User: The target is a YHS domain-containing (seleno)protein from Hyphomicrobiales.

Target sequence: MLPVSVDSEKIAIQGYDTVAYFTDGKAVKGSSAFESKWMGSRWQFANAEHRDMFTQNPDAYAPRFGGYCVMAMVNGEIFRANPLAWVIIDGKLYLNSAPGDAVAFQRRSAEYIQKAEETWKAVNQ

Starting nanobody, numbered sequentially: QVQLVESGGGLVQAGGSLRLSCAASGSLSKILRQGWYRQAPGKQRELVAAIVITGDINYADSVKGRFTLSRDNAKNTVYLQMNSLKPEDTAVYYCNVSLREQYWGQGTQVTVSS

Modelled complex:
Amino acid sequence: MLPVSVDSEKIAIQGYDTVAYFTDGKAVKGSSAFESKWMGSRWQFANAEHRDMFTQNPDAYAPRFGGYCVMAMVNGEIFRANPLAWVIIDGKLYLNSAPGDAVAFQRRSAEYIQKAEETWKAVNQ
Amino acid sequence: QVQLVESGGGLVQAGGSLRLSCAASGSLSKILRQGWYRQAPGKQRELVAAIVITGDINYADSVKGRFTLSRDNAKNTVYLQMNSLKPEDTAVYYCNVSLREQYWGQGTQVTVSS
């Protein structure tokens, strides 16, 4: 089962603060001083406020598709994303492997999301 | 554990045809992508053709119109029909299966003589 992209220490999304994408509009590295455990993974944040926000509603701030690269998911591959290659569409966070892929993703996002959902369902069933 | 059985490589004259086959078996979940990559000496491994779980088939531009990928879903087997072969198609062809991780065959040599 691969519900969340983690490293060998089970740190999600390479330790980036997923709340900061929504509040600050940028990729921000978290720290071990501010952690939340969710879905068997360690989620790190830049401050206690972001950690508490995530803890109260993780589904609002966790990236879609476990935080794996969404365009790789479209192509039938489970691939680690780059936390700097992010986009928010309709209040949901998506990650890609490179910033240029995030731009390409946005041009046909509804189509790509649907295809990625098919792959994601197969992985988790 | 996943087993990949490749067949169909060999030596052929330019303009000729070959058919590659790759059967996947073992502890298979739903296959996310299955197909072929190739690697020529001194070059990086590149996609040739693959079928994705969505039903899409992706071809490298260099083989479009000449190569055809097909799949027998009941046997988890893909076939690569390679027509109008050119010396530039000379490479080791690797079967690839993507589950949660990627699996690779041992490779089969395809040599196209002029």

Expert: All structures and binding effects here are computed and have not been tested experimentally.

User: What does S98N do to the nanobody?

Expert: It is predicted to bind much more weakly. Ser98 in CDR3 hydrogen-bonds to the backbone of the target's Gly76. The mutant has no reliable pose, so the cause is unclear, and the starting design remains the current lead.

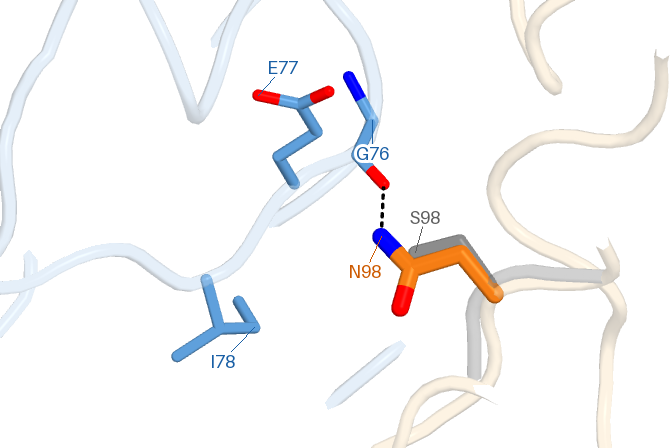
S98N near target Gly76, Glu77 and Ile78, with the old side chain gray, the new one orange and target residues blue. The close-ups each come from a single predicted structure, whose polar contacts are dashed; the text counts only contacts that most of the models share.

User: And L99M, next door?

Expert: That gives a large predicted gain and becomes the current lead. Both leucine and methionine only graze the target's Ile78, so the contacts don't explain it.

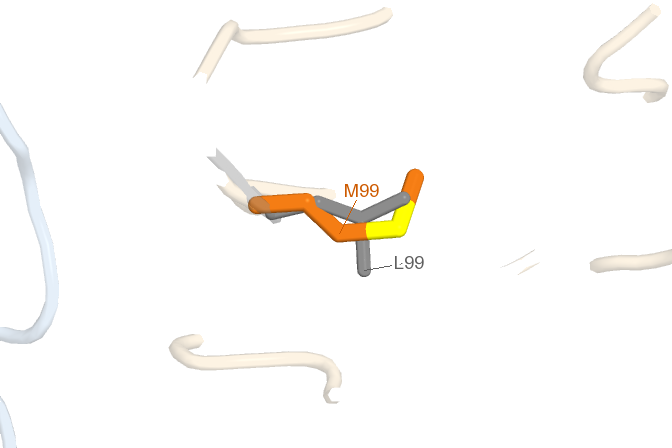
L99M, with no target residue close enough to draw.

User: What about D56E in CDR2?

Expert: Predicted affinity falls. Asp56 forms a salt bridge with the target's Lys115, and so does glutamate. The longer, more flexible side chain may cost more to hold in place.

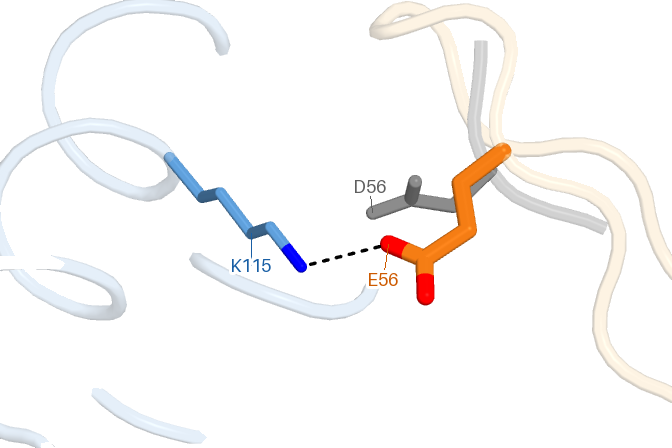
D56E beside target Lys115.

User: How does L32I in CDR1 fare?

Expert: It brings a large predicted loss. Leu32 rests against the target's Gly76, Ile78, Thr119 and Val123, and isoleucine loses Ile78. The binder's Ile53 gains contact with Glu118, but Ser98 loses its Gly76 bond and Arg100 its packing against Val123. In this setting, branching nearer the backbone may disturb the neighboring loop.

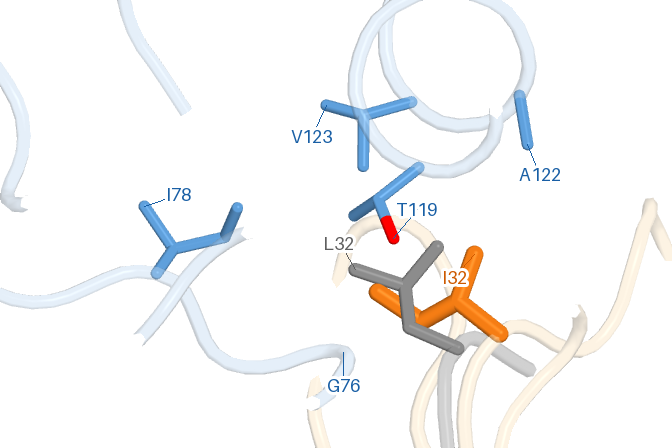
L32I among target Gly76, Ile78, Thr119 and Val123.

User: And K30S?

Expert: Predicted affinity is lower. Both residues touch the target's Ala122, and the binder's Arg100 even gains contact with Met1, so the contacts offer no clear reason.

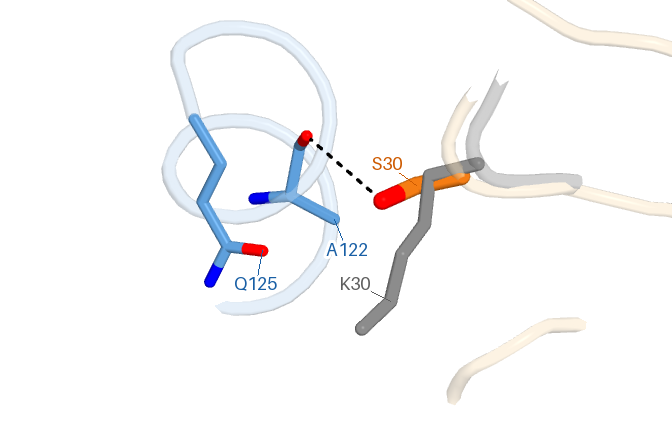
K30S near target Ala122 and Gln125.

User: What happens with T54E/D56S/N58Q/S98Y?

Expert: This mutant is predicted to bind far more weakly and has no dependable pose. In the current lead, Thr54 touches the target's Lys115 and Glu118, Asp56 pairs with Lys115, Asn58 brushes Asn75, and Ser98 bonds to Gly76. Losing the salt bridge or crowding in a tyrosine could hurt, but the effects can't be separated.

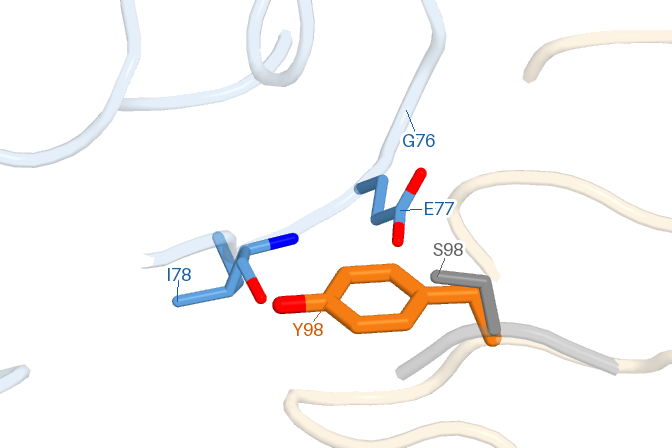
S98Y overlaid on the earlier pose, near target Gly76, Glu77 and Ile78.

User: And V52S/I53V/N58K/R100L?

Expert: Predicted affinity drops sharply, with no convincing pose. Val52 and Asn58 lie by the target's Asn75, Ile53 meets Thr119 and Ala122, and Arg100 lies against Leu2 and Val123, bonding to the latter's backbone. Leucine's side chain cannot make that bond, though any of the substitutions might contribute.

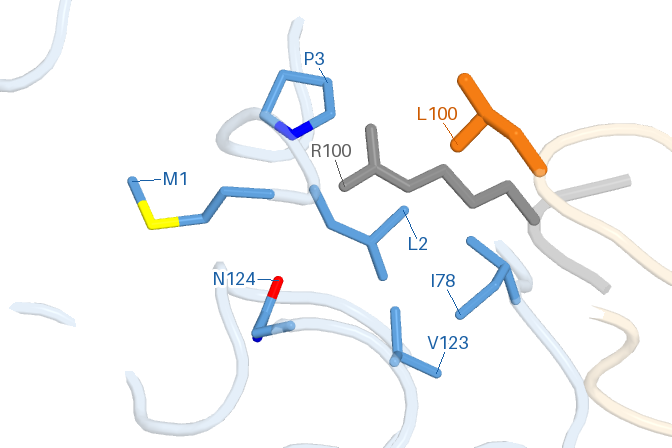
R100L near target Met1, Leu2 and Val123.

User: What does D56Q do?

Expert: It gives a predicted loss. The salt bridge to the target's Lys115 becomes a hydrogen bond from a neutral amide. Together with D56E, this suggests that both charge and short reach matter.

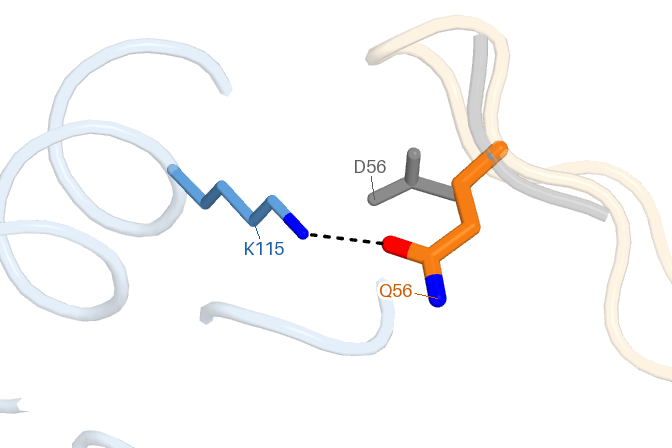
D56Q beside target Lys115.

User: How about R33L in CDR1?

Expert: Predicted affinity is much lower, and the mutant cannot be placed reliably. Arg33 bonds to the backbone of the target's Asn75, lies against Gly76 and forms a salt bridge with Glu77. Leucine's side chain can supply neither polar interaction.

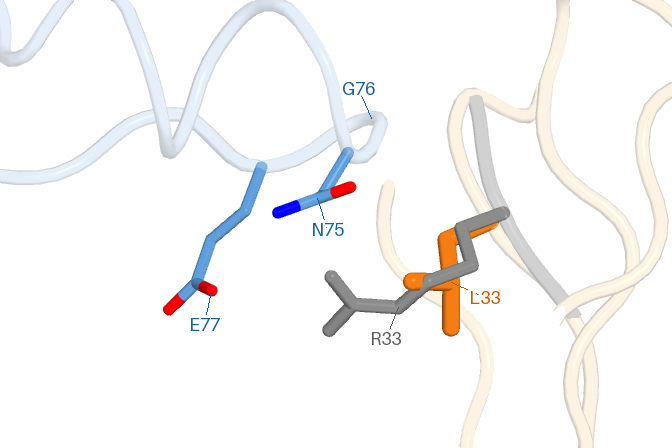
R33L overlaid on the earlier pose, by target Asn75, Gly76 and Glu77.

User: And Q102N in CDR3?

Expert: The predicted loss is large. Gln102 touches and hydrogen-bonds to the target's Glu77. Asparagine has the same amide but is one carbon shorter, and it hardly reaches.

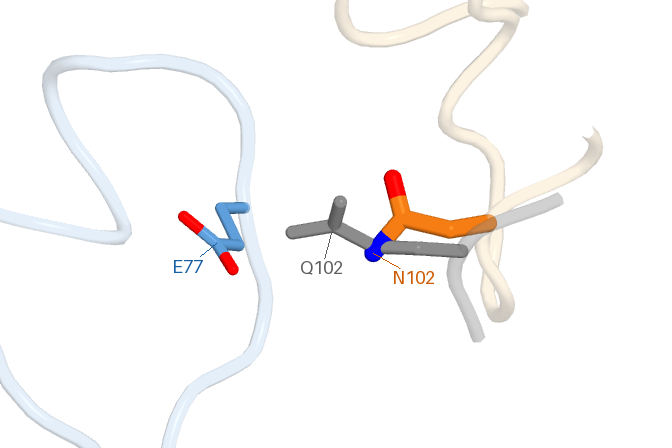
Q102N beside target Glu77.

User: What about Q102R?

Expert: It is predicted to bind more tightly and joins Met99 in the current lead. The hydrogen bond to the target's Glu77 becomes a salt bridge, and the binder's Arg33 gains packing there, although Ser98 loses its Gly76 bond. A long, positive side chain seems to suit this acid.

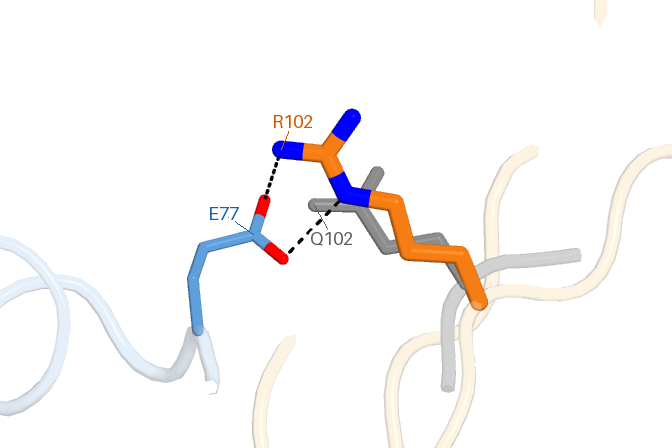
Q102R beside target Glu77.

User: How does K30I/R33H/D56N/R100Q do?

Expert: Predicted affinity falls steeply, and no trustworthy pose emerges. The replaced residues include the salt-bridge partners of the target's Glu77 and Lys115. Lys30 also touches Ala122, while Arg100 bonds to the Met1 backbone and meets Leu2 and Val123. Losing those bridges is a plausible cause, but no substitution is isolated.

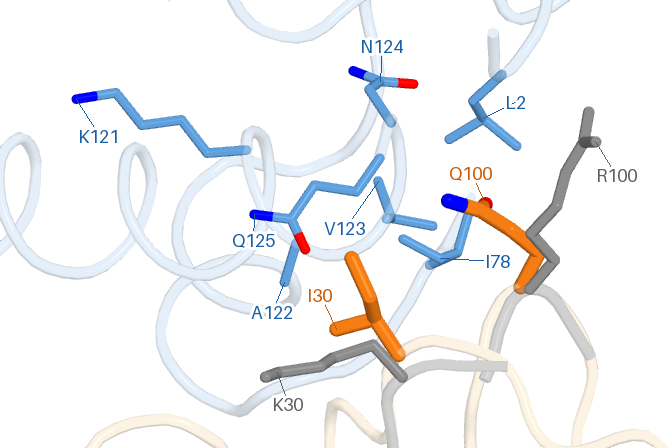
R100Q and K30I overlaid on the earlier pose, near target Leu2, Ala122 and Val123.

User: And V52D?

Expert: It is predicted to bind much more weakly, with its placement uncertain. Val52 sits against the target's Asn75, and a charge there may be costly to shield from water.

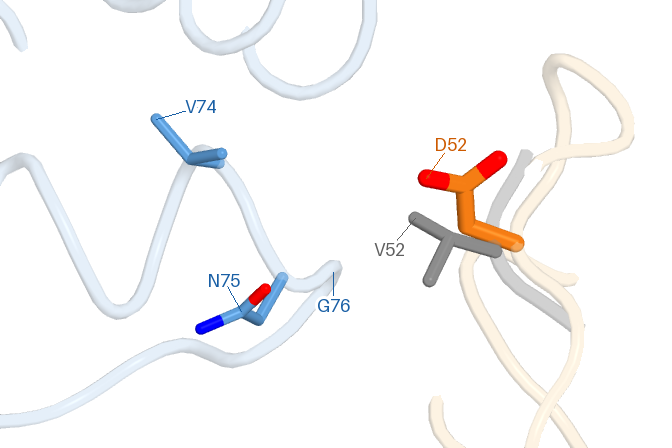
V52D overlaid on the earlier pose, by target Val74, Asn75 and Gly76.

User: What does R33F do?

Expert: It causes a large predicted loss and leaves no credible pose. Phenylalanine offers packing surface, but cannot replace arginine's bonds to the target's Asn75 and Glu77.

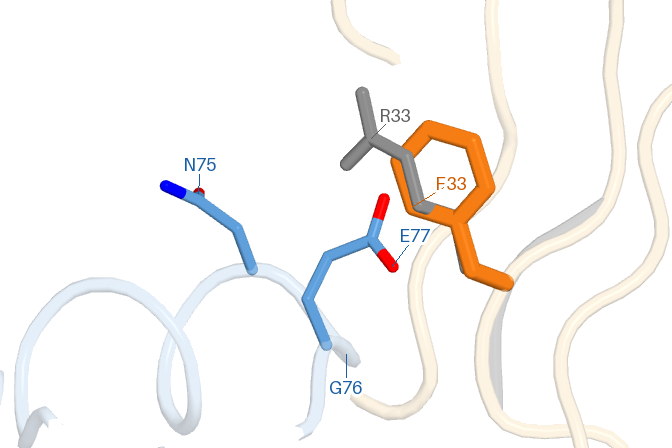
R33F overlaid on the earlier pose, by target Asn75, Gly76 and Glu77.

User: And R33Y?

Expert: Predicted affinity is again far lower, without a settled pose. Tyrosine adds a hydroxyl but no charge to pair with the target's Glu77. Every replacement so far points to a need for arginine's charge and hydrogen-bond donors.

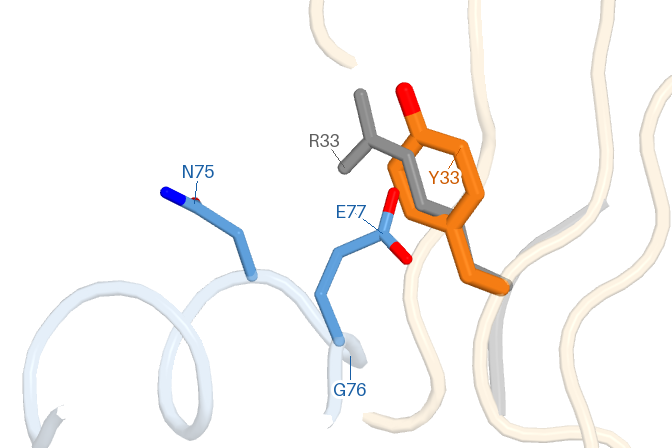
R33Y overlaid on the earlier pose, by target Asn75, Gly76 and Glu77.

User: How about R102H?

Expert: Predicted affinity falls sharply. The salt bridge to the target's Glu77 dwindles to a glancing contact, and the return of the bond between the binder's Ser98 and Gly76 doesn't compensate. Histidine is mostly neutral and, like asparagine, probably too short.

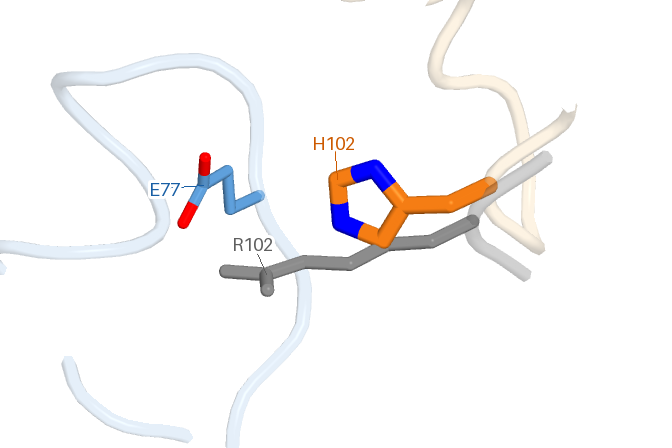
R102H beside target Glu77.

User: What happens with L32I/V52I/T54H/S98N?

Expert: Predicted affinity rises, making this the current lead. His54 keeps threonine's contact with the target's Lys115, gives up Glu118 and adds a hydrogen bond to the Val74 backbone. Asn98 bonds to the Gly76 backbone, whereas Ser98 had shifted to Glu77. Ile52 touches Asn75 as valine did, and Ile32 keeps Gly76 and Thr119 but loses Ile78 and Val123.

The backbone bonds may help, though no single substitution can take the credit. L32I and S98N each gave large predicted losses in earlier designs, so their effects appear to depend on the surrounding residues.

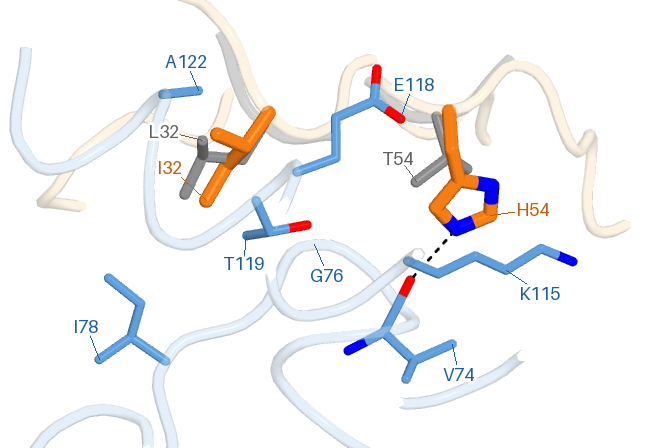
L32I and T54H near target Val74, Gly76, Lys115 and Thr119.

User: And N58G in CDR2?

Expert: That is a large predicted loss. Asn58 only brushes the target's Asn75, glycine makes no lasting contact, and the binder's Arg100 loses its bond to Met1. Glycine may loosen the binder's backbone, since so faint a contact hardly explains the result.

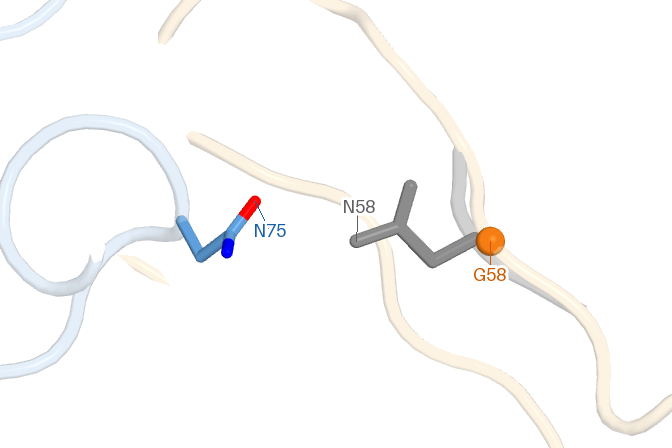
N58G near target Asn75.

User: Which design comes out best overall?

Expert: The one carrying L32I/V52I/T54H/S98N/L99M/Q102R. It is predicted to bind much more tightly than the starting nanobody, with a confidently modeled interface.

Its sequence is: QVQLVESGGGLVQAGGSLRLSCAASGSLSKIIRQGWYRQAPGKQRELVAAIIIHGDINYADSVKGRFTLSRDNAKNTVYLQMNSLKPEDTAVYYCNVNMRERYWGQGTQVTVSS

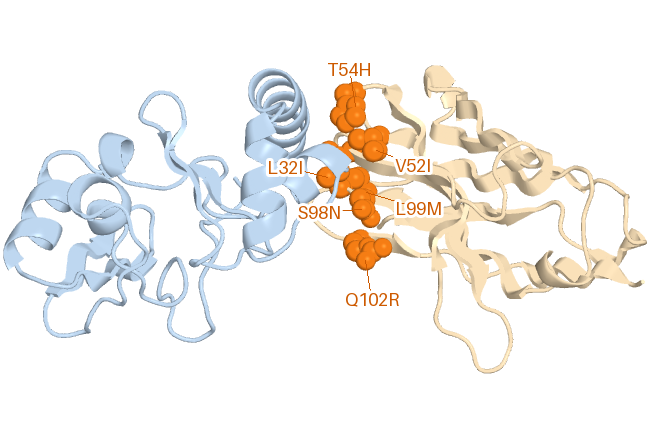
The final complex, with the target pale blue, the binder pale orange and side chains that differ from the start as orange spheres.

User: What does this target want from a binder?

Expert: The predictions favor polar anchors on the target's Val74 to Glu77 stretch. The binder's Arg33 is central, engaging both Glu77 and the Asn75 backbone, while His54 and Asn98 bond to the backbones of Val74 and Gly76. A short acid at binder position 56 suits Lys115, and Arg100 meets Met1, Leu2 and Val123.

Around these, aliphatic side chains at binder positions 32 and 52 cover Gly76, Thr119 and Asn75, and Lys30 rests on Ala122. Methionine at 99 and arginine at 102 each give a predicted gain, although neither is among the final model's main contacts.

The predictions argue against leucine or aromatics at 33, aspartate at 52, longer side chains at 56, asparagine or histidine at 102, serine at 30 and glycine at 58. Ile32 and Asn98 are favored only in combination with Ile52 and His54 in the designs seen here, so avoid assuming they help alone.